# Antibody mutations at the surface of an NTF2 family protein

A single tryptophan sits on a strand in this site, which otherwise runs over neighbouring strands, helical residues and several loops. The target is a nuclear transport factor 2 (NTF2) family protein from Mucilaginibacter, and the binder is an antibody Fv. None of these antibodies has been made or assayed, so all structures and binding effects are predictions.

Target sequence: MNSDYYQLVRDVNNAFETDDVDFLAAHVTDDVHWQVTGSEPINGKADFIKCCSDTPFKTESLKITVTNILVDGDKAAADGIIEAETLTGKAYRQSFCDIYQFENGMVRYLSTYLDTAYDHAMLGCSDTNETN

Starting Fv: VH: QVQLQQSGAELMKPGASVKISCKATGYSIQLHLMEWVKQRPGHGLEWIGEIFPLFMAIHYNEKFKGKATFTADKSSNTAYMQLSSLTSEDSAVYYCARLQSKKNPAFQYWGQGTSVTVSS VL: DIKMTQSPSSMYASLGERVTITCKASQDIGDYVNWFQQKPGKSPKTLIYRADKLLDGVPSRFSGSGSGQDYSLTISSLEYEDMGIYYCLQGDGTPPTFGSGTKLEIK

Modelled complex:
Amino acid sequence: MNSDYYQLVRDVNNAFETDDVDFLAAHVTDDVHWQVTGSEPINGKADFIKCCSDTPFKTESLKITVTNILVDGDKAAADGIIEAETLTGKAYRQSFCDIYQFENGMVRYLSTYLDTAYDHAMLGCSDTNETN
Amino acid sequence: QVQLQQSGAELMKPGASVKISCKATGYSIQLHLMEWVKQRPGHGLEWIGEIFPLFMAIHYNEKFKGKATFTADKSSNTAYMQLSSLTSEDSAVYYCARLQSKKNPAFQYWGQGTSVTVSS
Amino acid sequence: DIKMTQSPSSMYASLGERVTITCKASQDIGDYVNWFQQKPGKSPKTLIYRADKLLDGVPSRFSGSGSGQDYSLTISSLEYEDMGIYYCLQGDGTPPTFGSGTKLEIK
Repeated sequence: MNSDYYQLVRDVNNAFETDDVDFLAAHVTDDVHWQVTGSEPINGKADFIKCCSDTPFKTESLKITVTNILVDGDKAAADGIIEAETLTGKAYRQSFCDIYQFENGMVRYLSTYLDTAYDHAMLGCSDTNETN
Repeated sequence: QVQLQQSGAELMKPGASVKISCKATGYSIQLHLMEWVKQRPGHGLEWIGEIFPLFMAIHYNEKFKGKATFTADKSSNTAYMQLSSLTSEDSAVYYCARLQSKKNPAFQYWGQGTSVTVSS
Repeated sequence: DIKMTQSPSSMYASLGERVTITCKASQDIGDYVNWFQQKPGKSPKTLIYRADKLLDGVPSRFSGSGSGQDYSLTISSLEYEDMGIYYCLQGDGTPPTFGSGTKLEIK
């Protein structure tokens, strides 16, 4: 059972990366709830699929590198890096952490935490270089 | 069905600030990039920058850093651009526009434009 | 910034004539090129995206072509409603940049 959800997390991230909407539609519940930090939740399969498919990235520029996957019962955590080129030509790179809750082999809840760029200045450190 | 409705024309004095609104209907503003474009007669079109509210991502053209400030209000589905320290060179028509998607990366939906006139 | 050199700046053409407008980019921009039409007092209207793809609802007489640094918009048979100003836009580099426009008038 844990190995099944481990693979499901990998497959879900691959489906995001490759815009495999049929896979996503088959592996999220009809009432899926997706919360991204700082944004209003996305409720329901139709809106979930639209958000995953209508990303602000150029075709074939999206790369998701999953670093860690931890599975405990019907929950999982995954972290990694999203890299892409935006539709206006800006390089985009962001660290993420996803918390999944599954029902019957499908994603019921997804909480996505994006890196908010906390650095040395936020922690009181003074030697942070200017970012490019 | 998708529609971008901008606020009305503004007559402004030098040194003032103005805030232009762009209200979206037919989609959620947090799911798409919103672009801002400046048009002056004889100077063509200039990209001011963009906001993607879902990821809190804002990018300005270097030319407009310090001039333009983007915000969004999710509850009213409205994007805003504030222009500060107005001069006559800021007199222009300003557009909001939505990028479509990665499969269709077009400025497909444009607001009707907001004319800003800064007195000399 | 990537410069989009658009030509001609203005032109006159007859009804039914084939019209071609060009943009040259200062570097390779792939297929991230849009073409817009703007009529007097109106907001821009997108015609072509990704260099050669026609937006839904745009007449089939419009077409785009090009790759690398050289791009063109073609109207196969000019109609009265096609008068206006045409712009190209590159979205490959930051900032996105527009061509200076081509004013199309019917003689």

Numbering is sequential along each chain and follows no antibody scheme. At the start, heavy-chain Leu33 and Phe52 rest against target Pro56, heavy-chain Glu50 hydrogen-bonds to target Thr88, and light-chain Asp92 forms a salt bridge with target Lys58. Each mutant is built on and compared with the template, meaning the best design so far.

## Around target Pro56, Lys58 and Thr88

Heavy-chain Glu50Tyr + light-chain Tyr32Thr is predicted to weaken binding. In the template, the glutamate both bonds to and lies against target Thr88, while the tyrosine leans on target Lys58. The mutant cannot be placed reliably, so the loss of either interaction is only a possible cause.

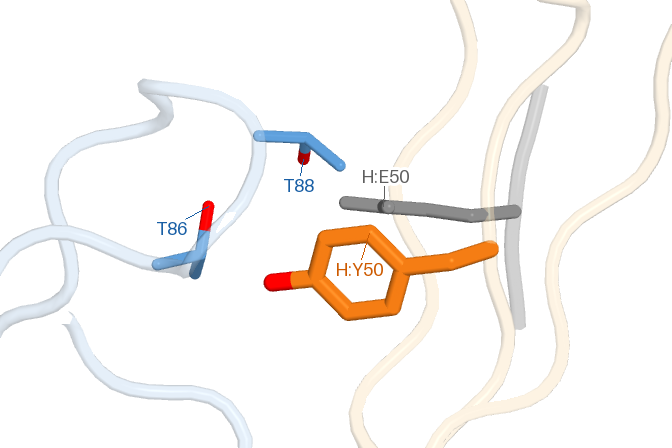
Heavy-chain Glu50Tyr, with the old side chain in gray, the new one in orange, and target Thr86 and Thr88 in blue. The close-ups each come from a single predicted structure, whose polar contacts are dashed; only those that persist from model to model count as bonds in the text.

With heavy-chain Phe52Ile + Ser101Arg, predicted affinity falls sharply. The pair removes an aromatic ring from target Pro56 and puts a long cation where serine touched target Asp54. Arginine beside aspartate sounds attractive, but no dependable model emerges to support a salt bridge.

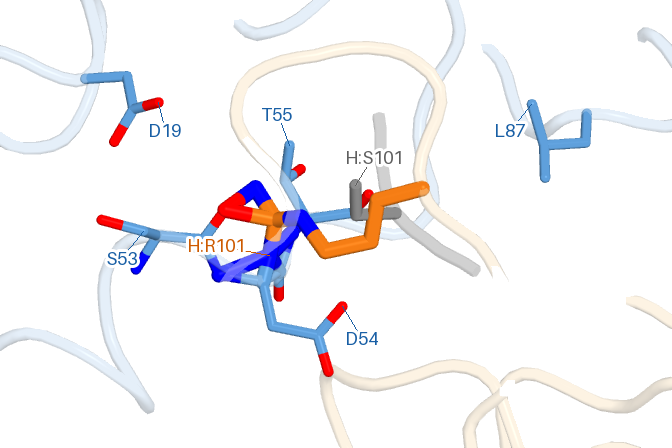
Heavy-chain Ser101Arg with target Asp19, Ser53, Asp54, Thr55 and Leu87.

The heavy-chain Leu31Lys + Lys102Gln mutant is predicted to bind more weakly. The original leucine contacts target Cys51, and the original lysine lies along target Leu87. Both replacements may suit these nonpolar neighbours less well, although their positions are uncertain.

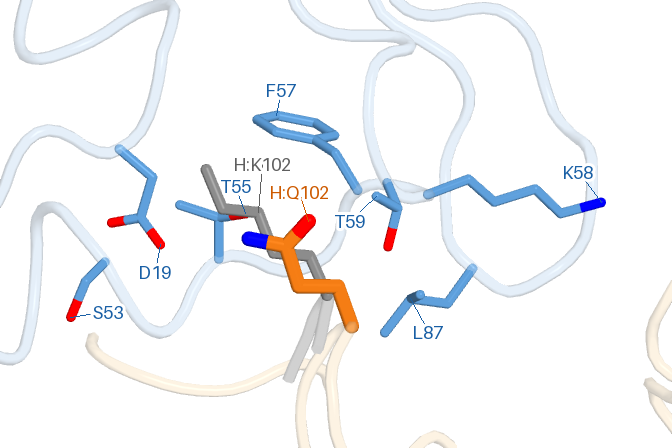
Heavy-chain Lys102Gln among target residues including Asp19, Lys58 and Leu87.

Heavy-chain Ser101Ile + light-chain Pro96Phe has a strongly negative predicted effect. Larger side chains replace the serine at target Asp54 and the proline at target Thr88. Crowding or a reshaped CDR-L3 could be responsible, but there is no trustworthy pose to check.

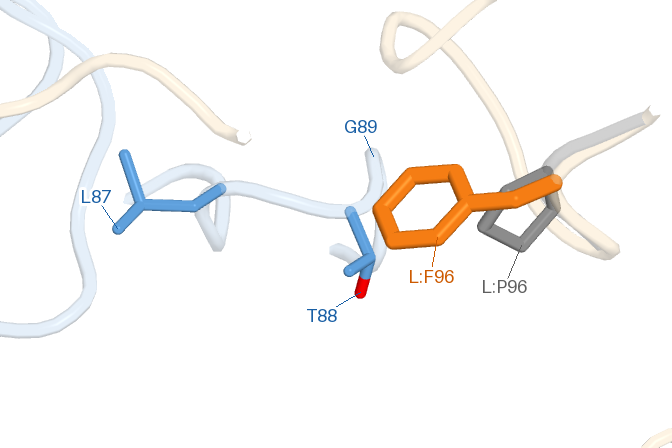
Light-chain Pro96Phe, laid onto the template's pose, with target Leu87, Thr88 and Gly89.

Heavy-chain Pro105Glu + light-chain Asp92Ser is predicted to be neutral, so the starting Fv remains the template. Heavy-chain position 105 has little contact either way. The new serine keeps the backbone hydrogen bond to target Lys58, giving up the salt bridge but also removing a like charge near target Glu85. Those changes may offset each other.

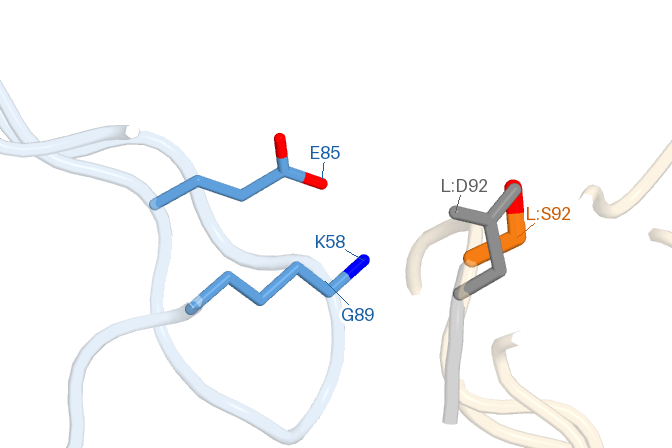
Light-chain Asp92Ser with target Lys58, Glu85 and Gly89.

## CDR-H1, CDR-H2 and the target's strands

Predicted affinity rises with heavy-chain Gln30Tyr + Ala57Ile, and this becomes the template. The tyrosine settles against target Ser39, giving up glutamine's hydrogen bond to the target Glu40 backbone. Where alanine made no lasting contact, isoleucine reaches target Phe57, Thr86 and Tyr92. Added nonpolar burial is a likely explanation, though neither mutation is tested alone.

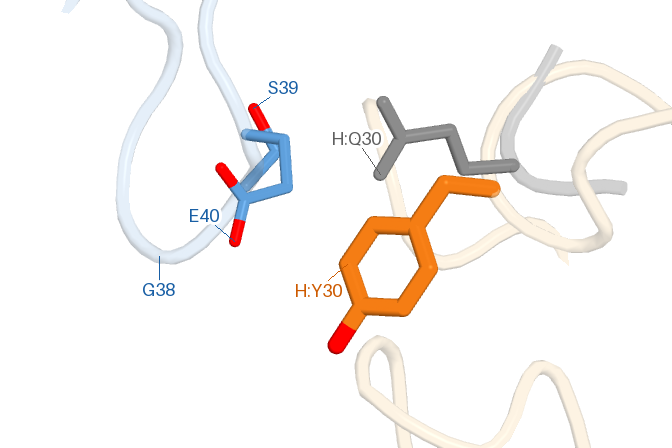
Heavy-chain Gln30Tyr with target Gly38, Ser39 and Glu40.

Heavy-chain Leu54Phe + light-chain Thr94Ser is predicted to strengthen binding greatly, and both are carried forward. The leucine touched target Val36, whereas the phenylalanine nestles among target Trp34, Val36, Pro41, Ile42 and Cys51, its backbone bonding to target Ser39. A broad ring seems well suited to this hydrophobic patch.

The Fv also shifts, and light-chain Ser94 makes backbone-to-backbone hydrogen bonds with target Thr88 and Gly89 while staying against Lys90. Both chains gain contacts, so the credit cannot be divided.

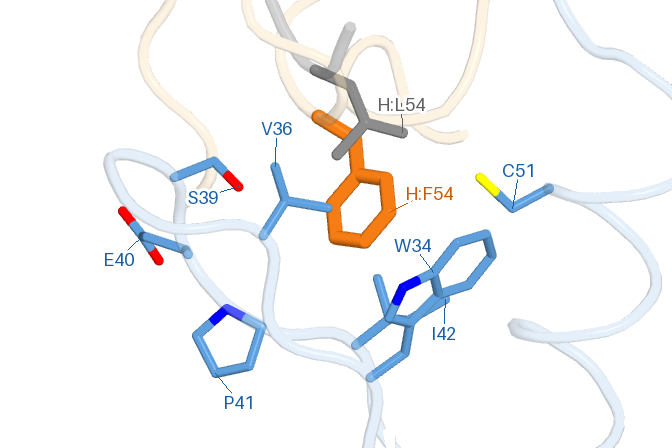
Heavy-chain Leu54Phe with target residues including Trp34, Val36, Pro41, Ile42 and Cys51.

For heavy-chain Phe55Asp + Ile57Val, the predicted effect is strongly negative. In the template, the phenylalanine covers target Trp34 and Cys51, and the isoleucine meets target Phe57 and Tyr92. The mutant sits differently, with aspartate bonding to target Thr86 and Thr88 and valine touching Thr88. These polar bonds apparently do not repay the lost hydrophobic packing.

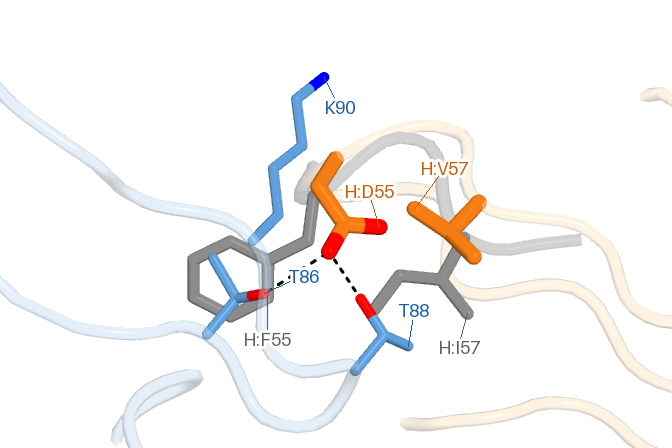
Heavy-chain Phe55Asp + Ile57Val with target Thr86, Thr88 and Lys90, the template laid onto the new pose.

Heavy-chain Leu33Trp + Phe52Tyr is predicted to bind more tightly and takes over as the template. Both positions stay against target Pro56, as suits aromatic rings beside a proline. The tryptophan also hydrogen-bonds to that proline's backbone and extends to target Thr86 and Leu87. Its size and ring NH offer a plausible explanation, but the tyrosine may contribute, as may a new bond from heavy-chain His32 to target Lys50.

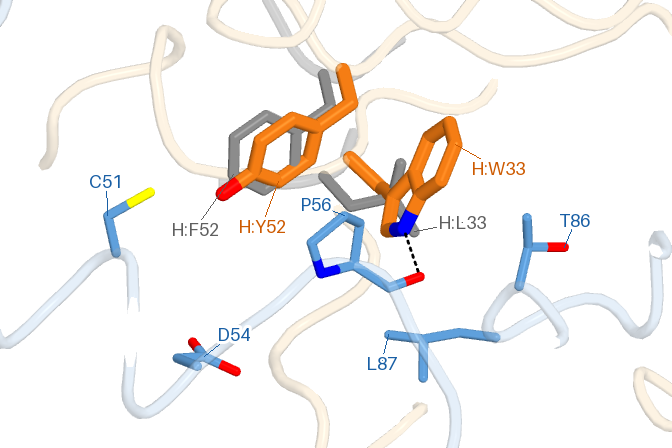
Heavy-chain Leu33Trp + Phe52Tyr with target Cys51, Asp54, Pro56, Thr86 and Leu87.

## CDR-H3 and the light-chain loops

Predicted affinity is essentially unchanged by heavy-chain Ser101Asp + Phe107Tyr, and the pair is not kept. The aspartate brings a like charge near target Asp54, while either ring at position 107 only grazes target Thr88. Heavy-chain Lys102 trades its contact with target Leu87 for a bond to the target Ser53 backbone, suggesting that this loop can adjust.

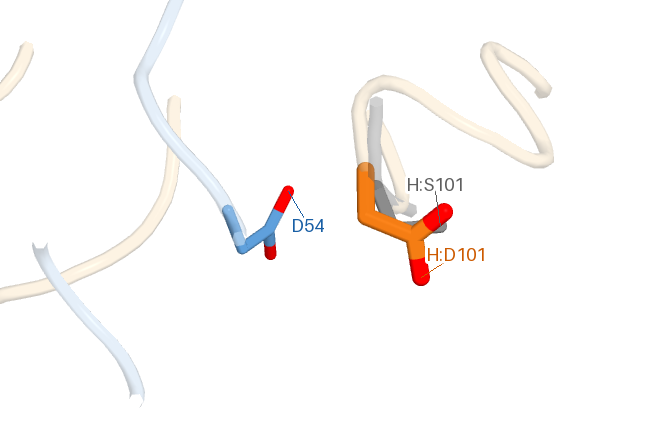
Heavy-chain Ser101Asp with target Asp54.

Light-chain Tyr32Leu + Ser94Tyr is predicted to be highly deleterious. Leucine does not maintain the contact with target Lys58, and the new tyrosine lies on target Leu87 and Thr88 without serine's backbone bonds. The Fv moves, and heavy-chain Trp33 loses its hydrogen bond to target Pro56. Changes in one chain can thus disturb the contacts of the other.

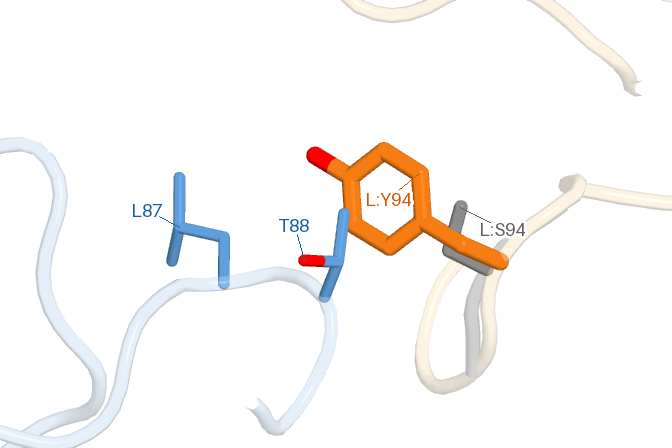
Light-chain Ser94Tyr with target Leu87 and Thr88, the template laid onto the new pose.

## The target's Trp34 patch and Lys58 loop

With heavy-chain Phe55Trp + light-chain Asp92Asn, predicted affinity falls steeply. The phenylalanine now spans target Trp34, Val36, Cys51 and Pro56, but tryptophan retains only Trp34. The asparagine loses both the salt bridge and the backbone bond to target Lys58. Since serine appeared tolerable at light-chain position 92, a poor fit of the larger ring is the likelier cause, though serine did keep that backbone bond.

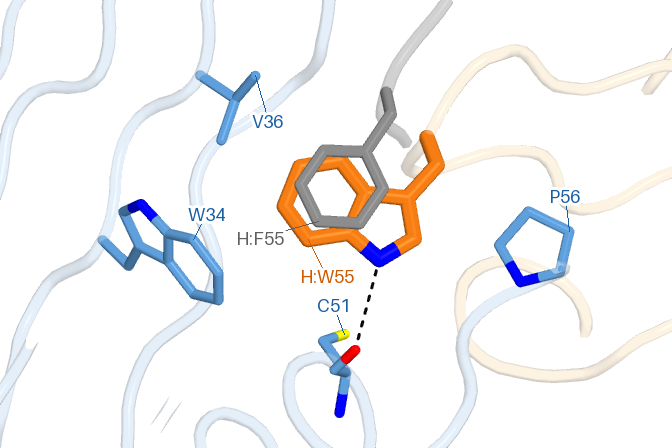
Heavy-chain Phe55Trp with target Trp34, Val36, Cys51 and Pro56.

The heavy-chain Phe54Asn + Phe55Leu mutant is predicted to bind far more weakly. Both rings on target Trp34, Val36 and Cys51 give way to smaller side chains, one of them polar. No convincing pose results, which is consistent with the removal of a hydrophobic anchor.

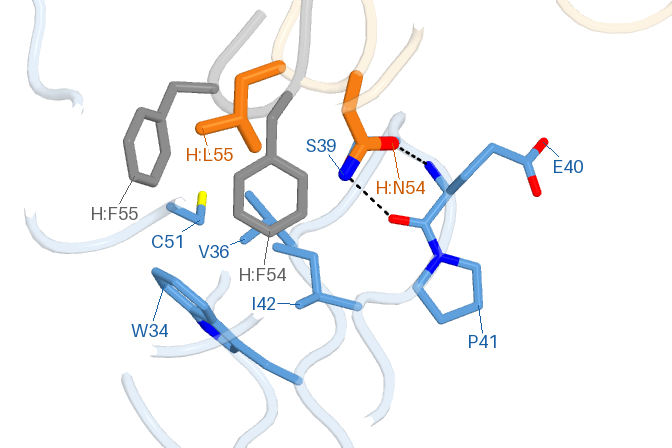
Heavy-chain Phe54Asn + Phe55Leu with target residues including Trp34, Val36, Ile42 and Cys51.

Heavy-chain Lys102Ser + light-chain Asp92Lys leaves predicted affinity about level, and the template stays. Salt bridges to target Asp19 and Lys58 disappear, but the backbone bonds to target Asp54 and Lys58 survive, and serine adds a bond to Asp54. Even a charge reversal is accommodated, perhaps because surface salt bridges gain little over hydration.

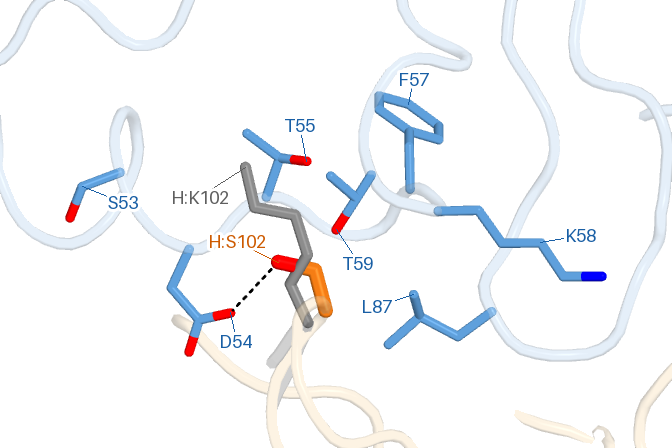
Heavy-chain Lys102Ser with target residues including Ser53, Asp54 and Leu87.

## CDR-L3 at target Thr88, with CDR-H2

Heavy-chain Tyr52Met + light-chain Ser94Ala is predicted to weaken binding substantially. In a shifted pose, methionine leaves target Pro56 and merely brushes target Cys51. Alanine touches target Thr88 but lacks the backbone bonds to Thr88 and Gly89. It has the same backbone groups as serine, so their loss probably reflects altered positioning, which either mutation could cause.

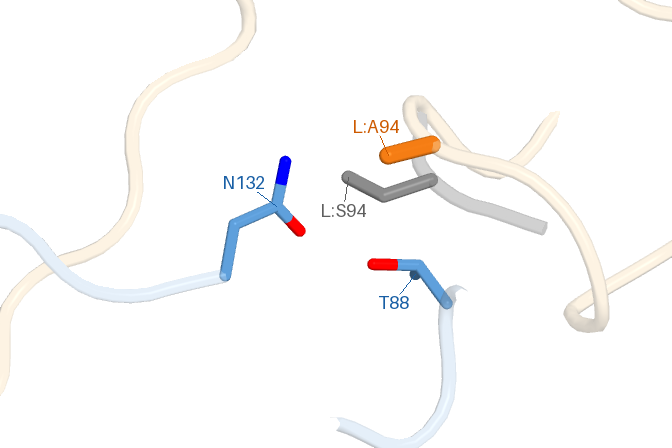
Light-chain Ser94Ala with target Thr88 and Asn132, the template laid onto the new pose.

The predicted effect of light-chain Gly91Glu + Gly93Ser is large and negative. In the template, the first glycine bonds backbone to backbone with target Gly89, and the second skims target Thr88 and Gly89. Side chains may obstruct this close approach or change the loop's shape, although the mutant's placement is too uncertain to tell.

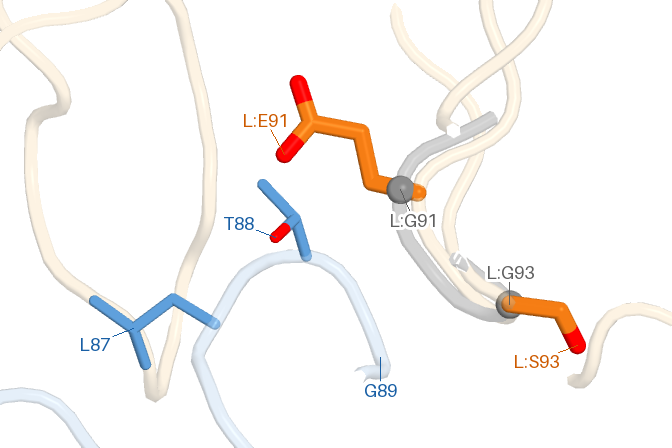
Light-chain Gly91Glu + Gly93Ser, laid onto the template's pose, with target Leu87, Thr88 and Gly89.

Heavy-chain Phe55Met + light-chain Pro96Thr is predicted to be severely deleterious. A flexible chain replaces the ring on the target's Trp34 patch, and threonine replaces the rigid proline against target Thr88. Either could loosen the fit, but no reliable contacts are available for the mutant.

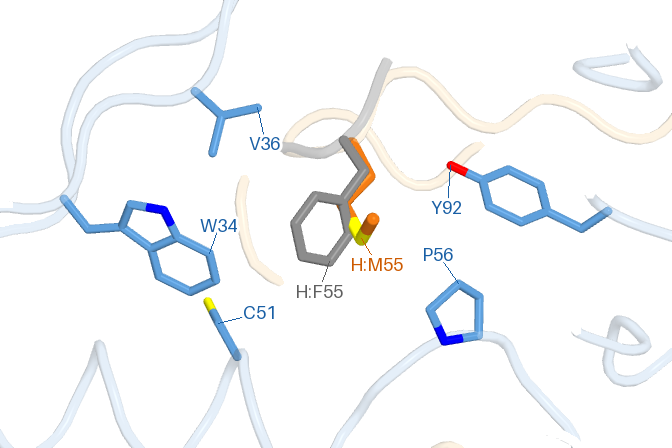
Heavy-chain Phe55Met with target Trp34, Val36, Cys51, Pro56 and Tyr92.

## The whole interface

The best design carries heavy-chain Gln30Tyr + Leu33Trp + Phe52Tyr + Leu54Phe + Ala57Ile and light-chain Thr94Ser. It is predicted to bind far more tightly than the starting Fv, and its interface is modelled with confidence.

Final Fv: VH: QVQLQQSGAELMKPGASVKISCKATGYSIYLHWMEWVKQRPGHGLEWIGEIYPFFMIIHYNEKFKGKATFTADKSSNTAYMQLSSLTSEDSAVYYCARLQSKKNPAFQYWGQGTSVTVSS VL: DIKMTQSPSSMYASLGERVTITCKASQDIGDYVNWFQQKPGKSPKTLIYRADKLLDGVPSRFSGSGSGQDYSLTISSLEYEDMGIYYCLQGDGSPPTFGSGTKLEIK

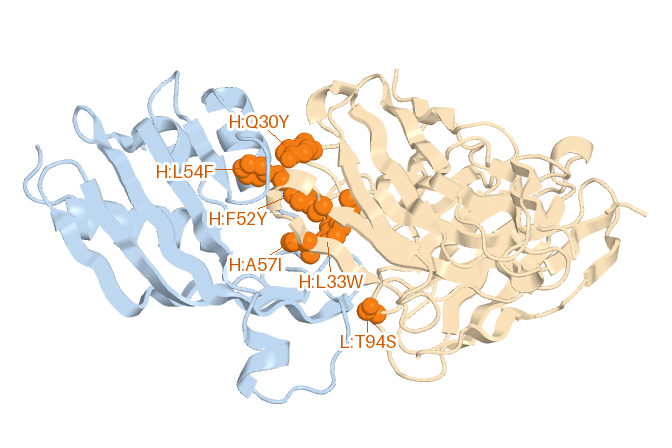
The final complex, with the target in pale blue, the Fv in pale orange and side chains that differ from the start as orange spheres.

The predictions favor a hydrophobic CDR-H2, with phenylalanines at heavy-chain 54 and 55 over target Trp34, Val36 and Cys51, and isoleucine at heavy-chain 57 against target Phe57 and Tyr92. Around target Pro56 they favor aromatics at heavy-chain 33 and 52, with tryptophan at 33 supplying a hydrogen bond. Heavy-chain Tyr30 covers target Ser39 and Glu40.

At target Thr88 and Gly89, the preference is for heavy-chain Glu50 as a hydrogen-bond partner and a compact CDR-L3, with light-chain Gly91 and Ser94 bonding through their backbones and Pro96 packed alongside. The salt bridges from heavy-chain 102 and light-chain 92 look dispensable when the backbone bonds there remain.

Because the mutations come in pairs, each single-position preference is an inference. With that limit, the predictions argue against polar residues at heavy-chain 54 and 55, a larger ring or a nonaromatic side chain at 55, loss of the ring at 52, and added bulk at heavy-chain 101 or light-chain 91, 94 and 96.